The target, a DUF1048 domain-containing protein from Enterococcus villorum (possibly a single domain of it): MMFRKMIEEKKDWHAYMNRVKKLPEDYQMVYKECRKYFFKVLSVETFQMAECLQEILDLFEEGSTNGKAVLDITGKDIAAFCDGLIESQKY

The starting design, a 69-residue minibinder: SDEADAIAMSLLRRIFRILKRIAATRSPRRKRRLARKLRRVVRRFVRIAPPSFRPPIIVIYQLTEDLAN

A model of the two together, with the target as the first chain:
């Protein structure tokens, strides 16, 4: 079971990384900036960080598919965008 | 089990603290020591962590890539 679970986790890792790599380059840059921001400000748990990043990925896939610029989704203040996600995950 | 979750959570917090120290440390020698310690703790975490800890595992790998640059 543990050996098989490790293989499944590796499949999830590759699938997740492929979703990021399929984003337009400007989206990938902002995604990385959000990840660095969360790492800087979140001192408690990687679960919250993981949830916030998954929400961003969903938003960015939708936005890029609809032809939006990444800043149309996040606004100019990327830190404020990230702070809003952090607050919404606490419920 | 509850005990497995508790151990995994403890390891996850330790991993996060080590990552924070690596990011804050100015010494290349100290970064290398912390990186070796991080690799050992991550290996143990991945081995024992229940499936509910998959999203944090992905974040850990992304953060280690960020810190390698």

The site was largely helical. The binder's first helix laid L12, F16, L19, K20 and A23 along the target stretch from F39 to F47. Its third helix covered target W13, Y16, M49 and A50, with salt bridges on either side, from binder R54 to target E8 and D12 and from binder D66 to target R35. All structures and binding outcomes described here were computed, and none was measured.

## Candidate 1

The mutation I to L at position 57, in the third helix, was strongly favored by the calculation, and this candidate became the incumbent, the design on which further mutations were made. Isoleucine had grazed target E9, whereas leucine grazed target W13. Elsewhere, binder F16 and V46 gained packing on target M49 and W13 respectively, while binder L12 and L63 lost some. Position 57's faint contacts did not explain so large a gain; the interface may have resettled.

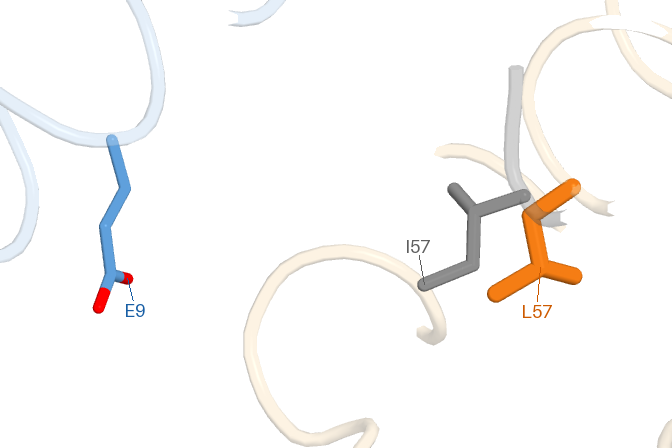
I to L at position 57 near target E9, with the old side chain gray, the new one orange and the target blue. Each close-up shows one of several predicted models, with close polar atoms joined by dashes; the text follows the consensus of the predictions, so the two can differ.

## Candidate 2

Changing V to I at position 59 was expected to reduce affinity sharply. Valine had nestled against target M49, A50 and L53; with isoleucine, no reliable binding mode emerged. This hydrophobic patch perhaps lacked room for another carbon.

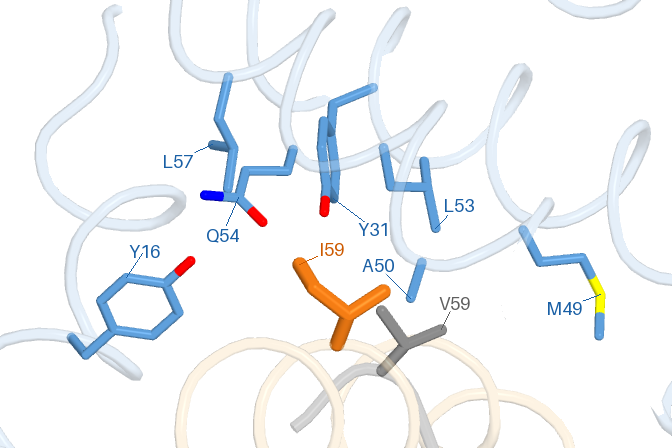
V to I at position 59, with target residues including M49, A50 and L53.

## Candidate 3

The calculation strongly disfavored L to V at position 19, P to A at position 55 and I to L at position 60 together. Binder L19 had rested on target F39, while P55 skimmed target A50 and Q54, and I60 target T46. The candidate could not be placed with confidence. Lost packing or lost proline rigidity might have been responsible.

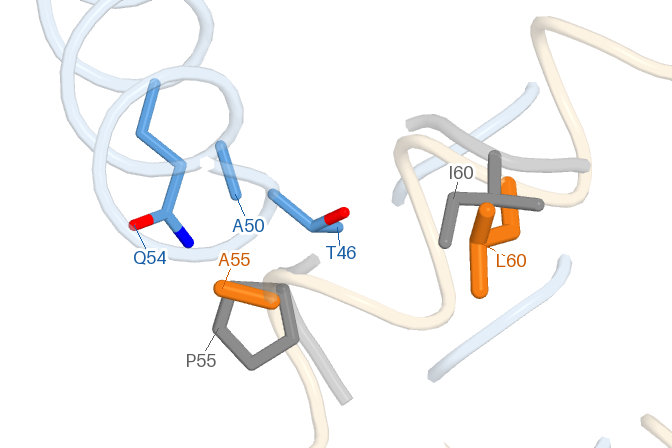
P to A at position 55 and I to L at position 60, near target T46, A50 and Q54.

## Candidate 4

Combining A to L at position 23, V to L at position 59 and L to F at position 63 was expected to reduce affinity greatly. Binder A23 and L63 had both met target F39, and V59 the patch around target M49. Each replacement was larger, so crowding plausibly explained the absence of a convincing complex.

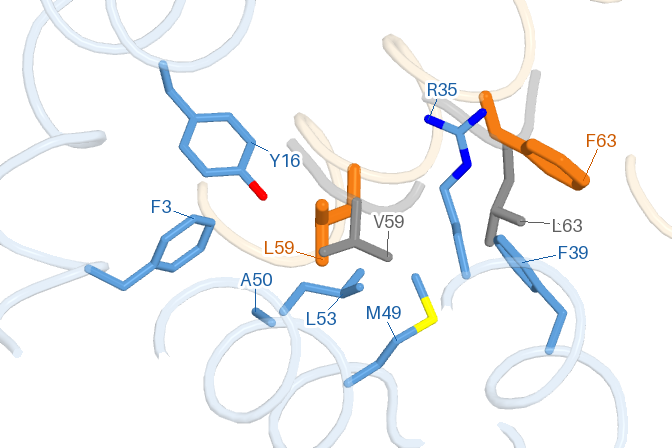
V to L at position 59 and L to F at position 63, with target residues including R35, F39 and M49.

## Candidate 5

K to L at position 20 was heavily disfavored by the calculation. This first-helix lysine had lain against target F39 and hydrogen-bonded to its backbone. A leucine side chain cannot donate that bond, which may be why the binder's placement became uncertain.

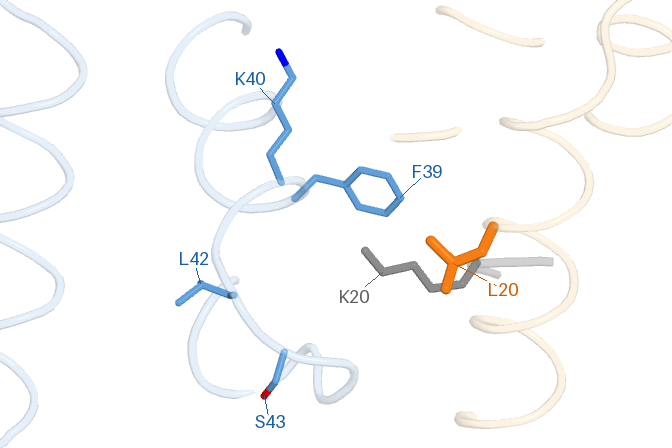
K to L at position 20, beside target F39, K40, L42 and S43.

## Candidate 6

With F to Y at position 16, L to K at position 19 and V to L at position 59, a large reduction in affinity was expected. Binder F16 had spanned target F39, S43, V44, T46 and M49, with L19 also on F39. No dependable complex remained. Polar groups may have suited this surface poorly, although position 59 was also enlarged again.

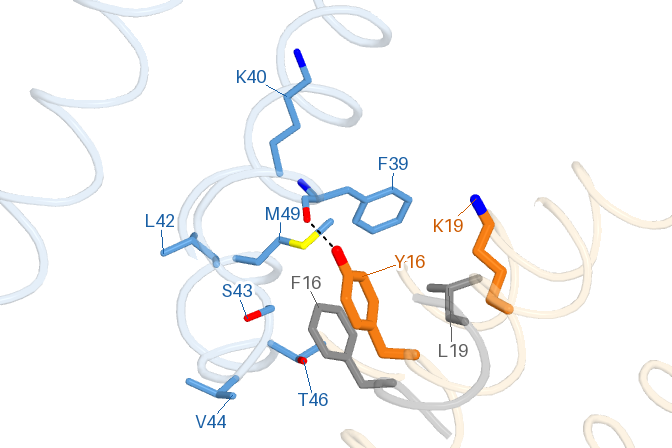
F to Y at position 16 and L to K at position 19, with target residues including F39, V44 and T46.

## Candidate 7

A to G at position 23, V to I at position 59 and I to R at position 60 were together strongly disfavored by the calculation. Glycine removed a methyl group from against target F39, and arginine brought charge to a position near target T46. The binding mode was unresolved, but isoleucine at position 59 had done as much alone, so its companions could not be judged.

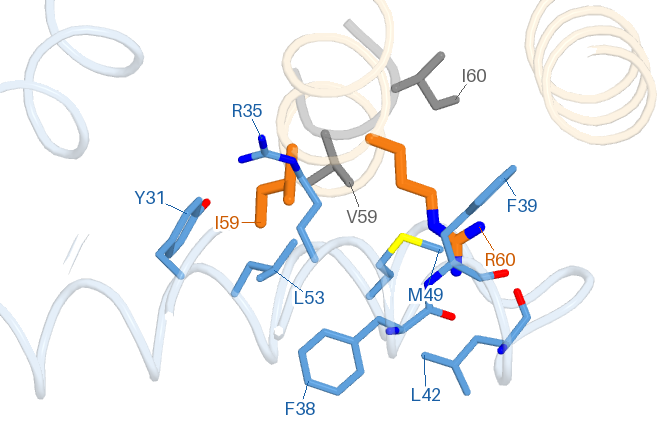
V to I at position 59 and I to R at position 60, overlaid on the incumbent's pose near target F39, M49 and L53.

## Candidate 8

Pairing F to V at position 53 with P to K at position 55 was expected to reduce affinity severely. Binder F53 had leaned on target F47, while P55 only brushed the target. Losing either the aromatic contact or the proline's backbone restraint could have explained why no clear binding mode survived.

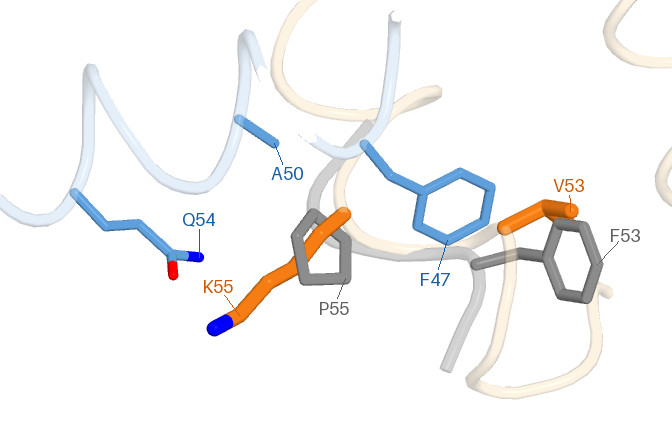
F to V at position 53 and P to K at position 55, overlaid on the incumbent's pose near target F47, A50 and Q54.

## Candidate 9

E to R at position 3 with Y to R at position 61 was favored by the calculation and gave a new incumbent. Position 3 made no lasting target contact in either form. Binder Y61 had covered target W13 and M17; arginine kept W13 and formed a salt bridge with target E9, as binder R54 lost its own to that residue. The second helix also gained backbone hydrogen bonds to target K5. Arginine's long stem and charged tip seemed suited to an aromatic ring beside an acid, though neither mutation was tested alone.

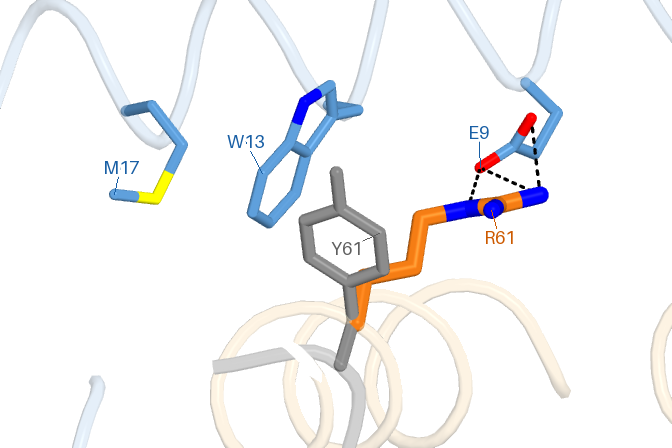
Y to R at position 61, with target E9, W13 and M17.

## Candidate 10

The calculation was indifferent to D to N at position 5, and the incumbent stood. Neither side chain at this first-helix position engaged the target steadily, consistent with its charge mattering little.

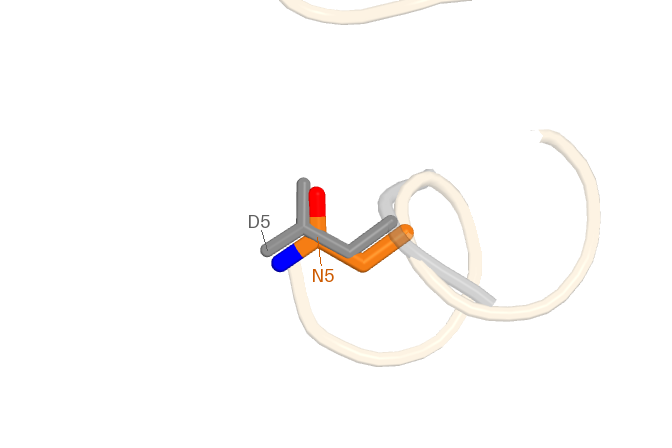
D to N at position 5, with no target residue close enough to draw.

## Candidate 11

F to Q at position 16 was expected to leave affinity about unchanged and was not adopted. Phenylalanine's broad footprint shrank to target V44 and T46, and binder K20 let go of target F39. Glutamine, however, hydrogen-bonded to target T46, which may have offset those losses.

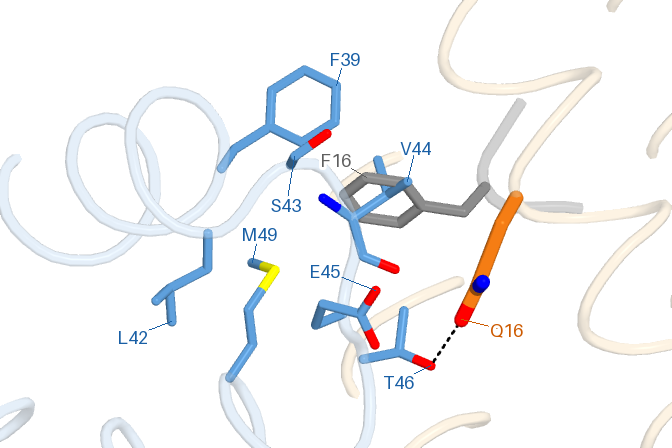
F to Q at position 16, with target residues including F39, V44 and T46.

## Candidate 12

F to Q at position 16, joined by A to F at position 35 and V to I at position 42, was expected to enhance affinity, and all three entered the incumbent. Binder Q16 now also hydrogen-bonded to the backbone of target V44 and T46, a loop with polar groups available. Binder K20 moved onto target V44, and I48 gained a backbone hydrogen bond to target K5.

Positions 35 and 42, in the second helix, had no steady target contact before or after. Since glutamine alone had been neutral, one or both presumably helped indirectly, perhaps by adjusting the helical bundle.

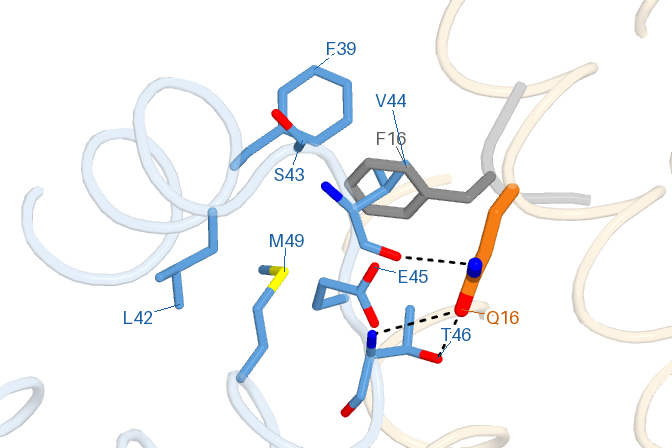
F to Q at position 16, beside target S43, V44, E45 and T46.

## Candidate 13

Q to F at position 16 plus Q to L at position 62 was disfavored by the calculation. Phenylalanine recovered its packing on target F39 and M49 but gave up glutamine's hydrogen bonds to the loop. Binder L62 still lay against target W13 and R35, without the hydrogen bonds Q62 had made to target Y31 and R35. Hydrophobic contact apparently failed to repay the polar losses at one or both positions.

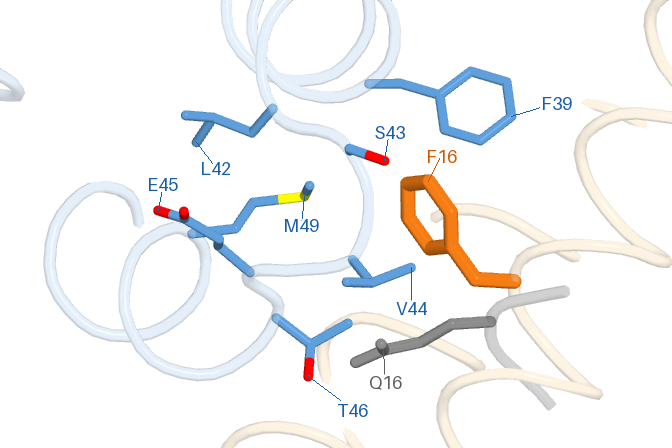
Q to F at position 16, with target residues including F39, T46 and M49.

## Candidate 14

A large reduction in affinity was expected from A to W at position 49 with P to V at position 56. In the binder's loop, A49 had made a backbone hydrogen bond to target K5; tryptophan exchanged it for packing on target K5, E8, E9 and D12. Valine retained proline's contacts with target T46 and F47, but binder Q16 lost its bond to the T46 backbone. Covering charged residues with a bulky ring, or loosening the third helix's start, may have been costly.

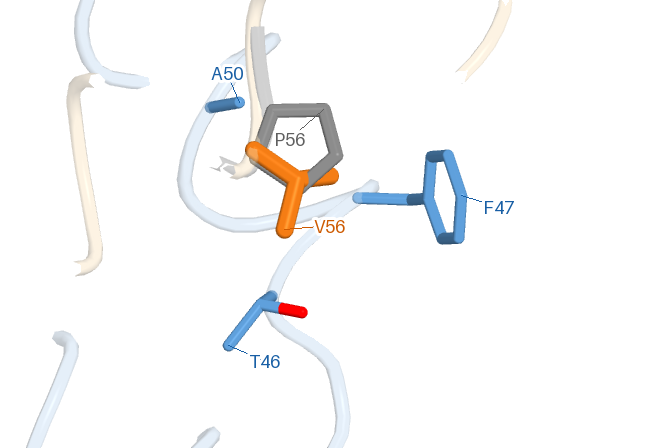
P to V at position 56, with target T46, F47 and A50.

## Candidate 15

E to M at position 65 was neither favored nor disfavored by the calculation, so glutamate stayed. Both side chains rested on target W13, suggesting that this third-helix contact depended little on charge.

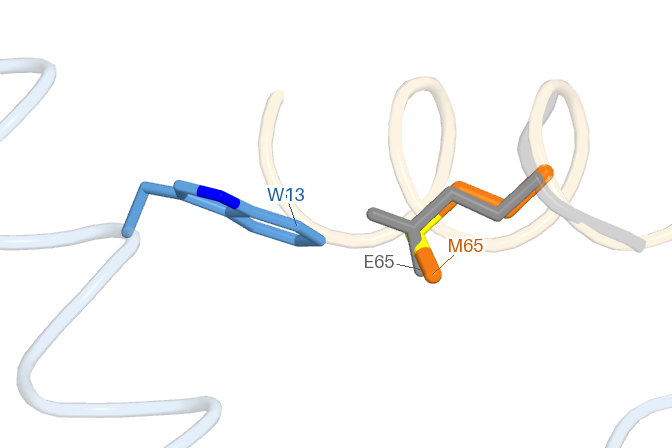
E to M at position 65, beside target W13.

## Candidate 16

The calculation strongly disfavored Q to S at position 16, L to K at position 57 and Q to R at position 62 in combination. Both glutamines had been hydrogen-bonded to the target, and binder L57 had sat against target E9. No trustworthy complex resulted. Serine may have been too short to reach the loop, or arginine repelled by target R35, but the causes were not separable.

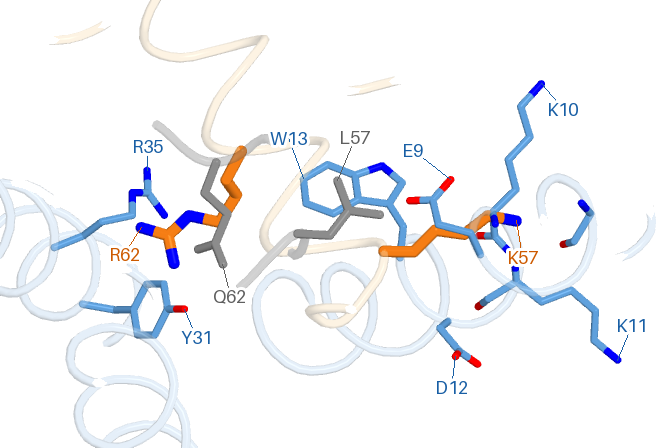
Q to R at position 62 and L to K at position 57, overlaid on the incumbent's pose near target E9, W13, Y31 and R35.

## What the predictions favored

Candidate 12 was the best overall. It also carried the mutations of candidates 1 and 9, and was expected to bind far better than the starting design.

Its sequence: SDRADAIAMSLLRRIQRILKRIAATRSPRRKRRLFRKLRRVIRRFVRIAPPSFRPPLIVIRQLTEDLAN

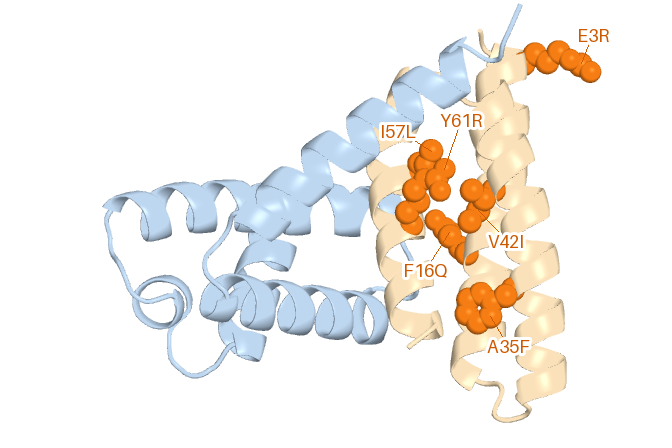
The final complex, with the target pale blue, the binder pale orange and side chains that differ from the start as orange spheres.

The predictions favored a closely fitted hydrophobic center: binder V59 on target M49 and A50, I58 on target W13 and Y16, L12, F53 and P56 around target F47, and A23, L63 and L67 around target F39. Leucine was preferred to isoleucine at binder position 57.

Around that center they favored matched polar partners. Binder Q16 bonded to the target loop at V44 and T46, an improvement seen only alongside binder F35 and I42, and Q62 bonded to target Y31 and R35. Binder R54, R61 and D66 paired with target D12, E9 and R35 respectively, while the backbone at binder positions 48 and 49 held target K5.

The clearest things to avoid were enlarging binder V59 and replacing K20 with leucine. Less certainly, because the evidence came from combined mutations, the predictions argued against removing the binder's prolines at positions 55 and 56, its aromatic ring at position 53 or its glutamine at position 62.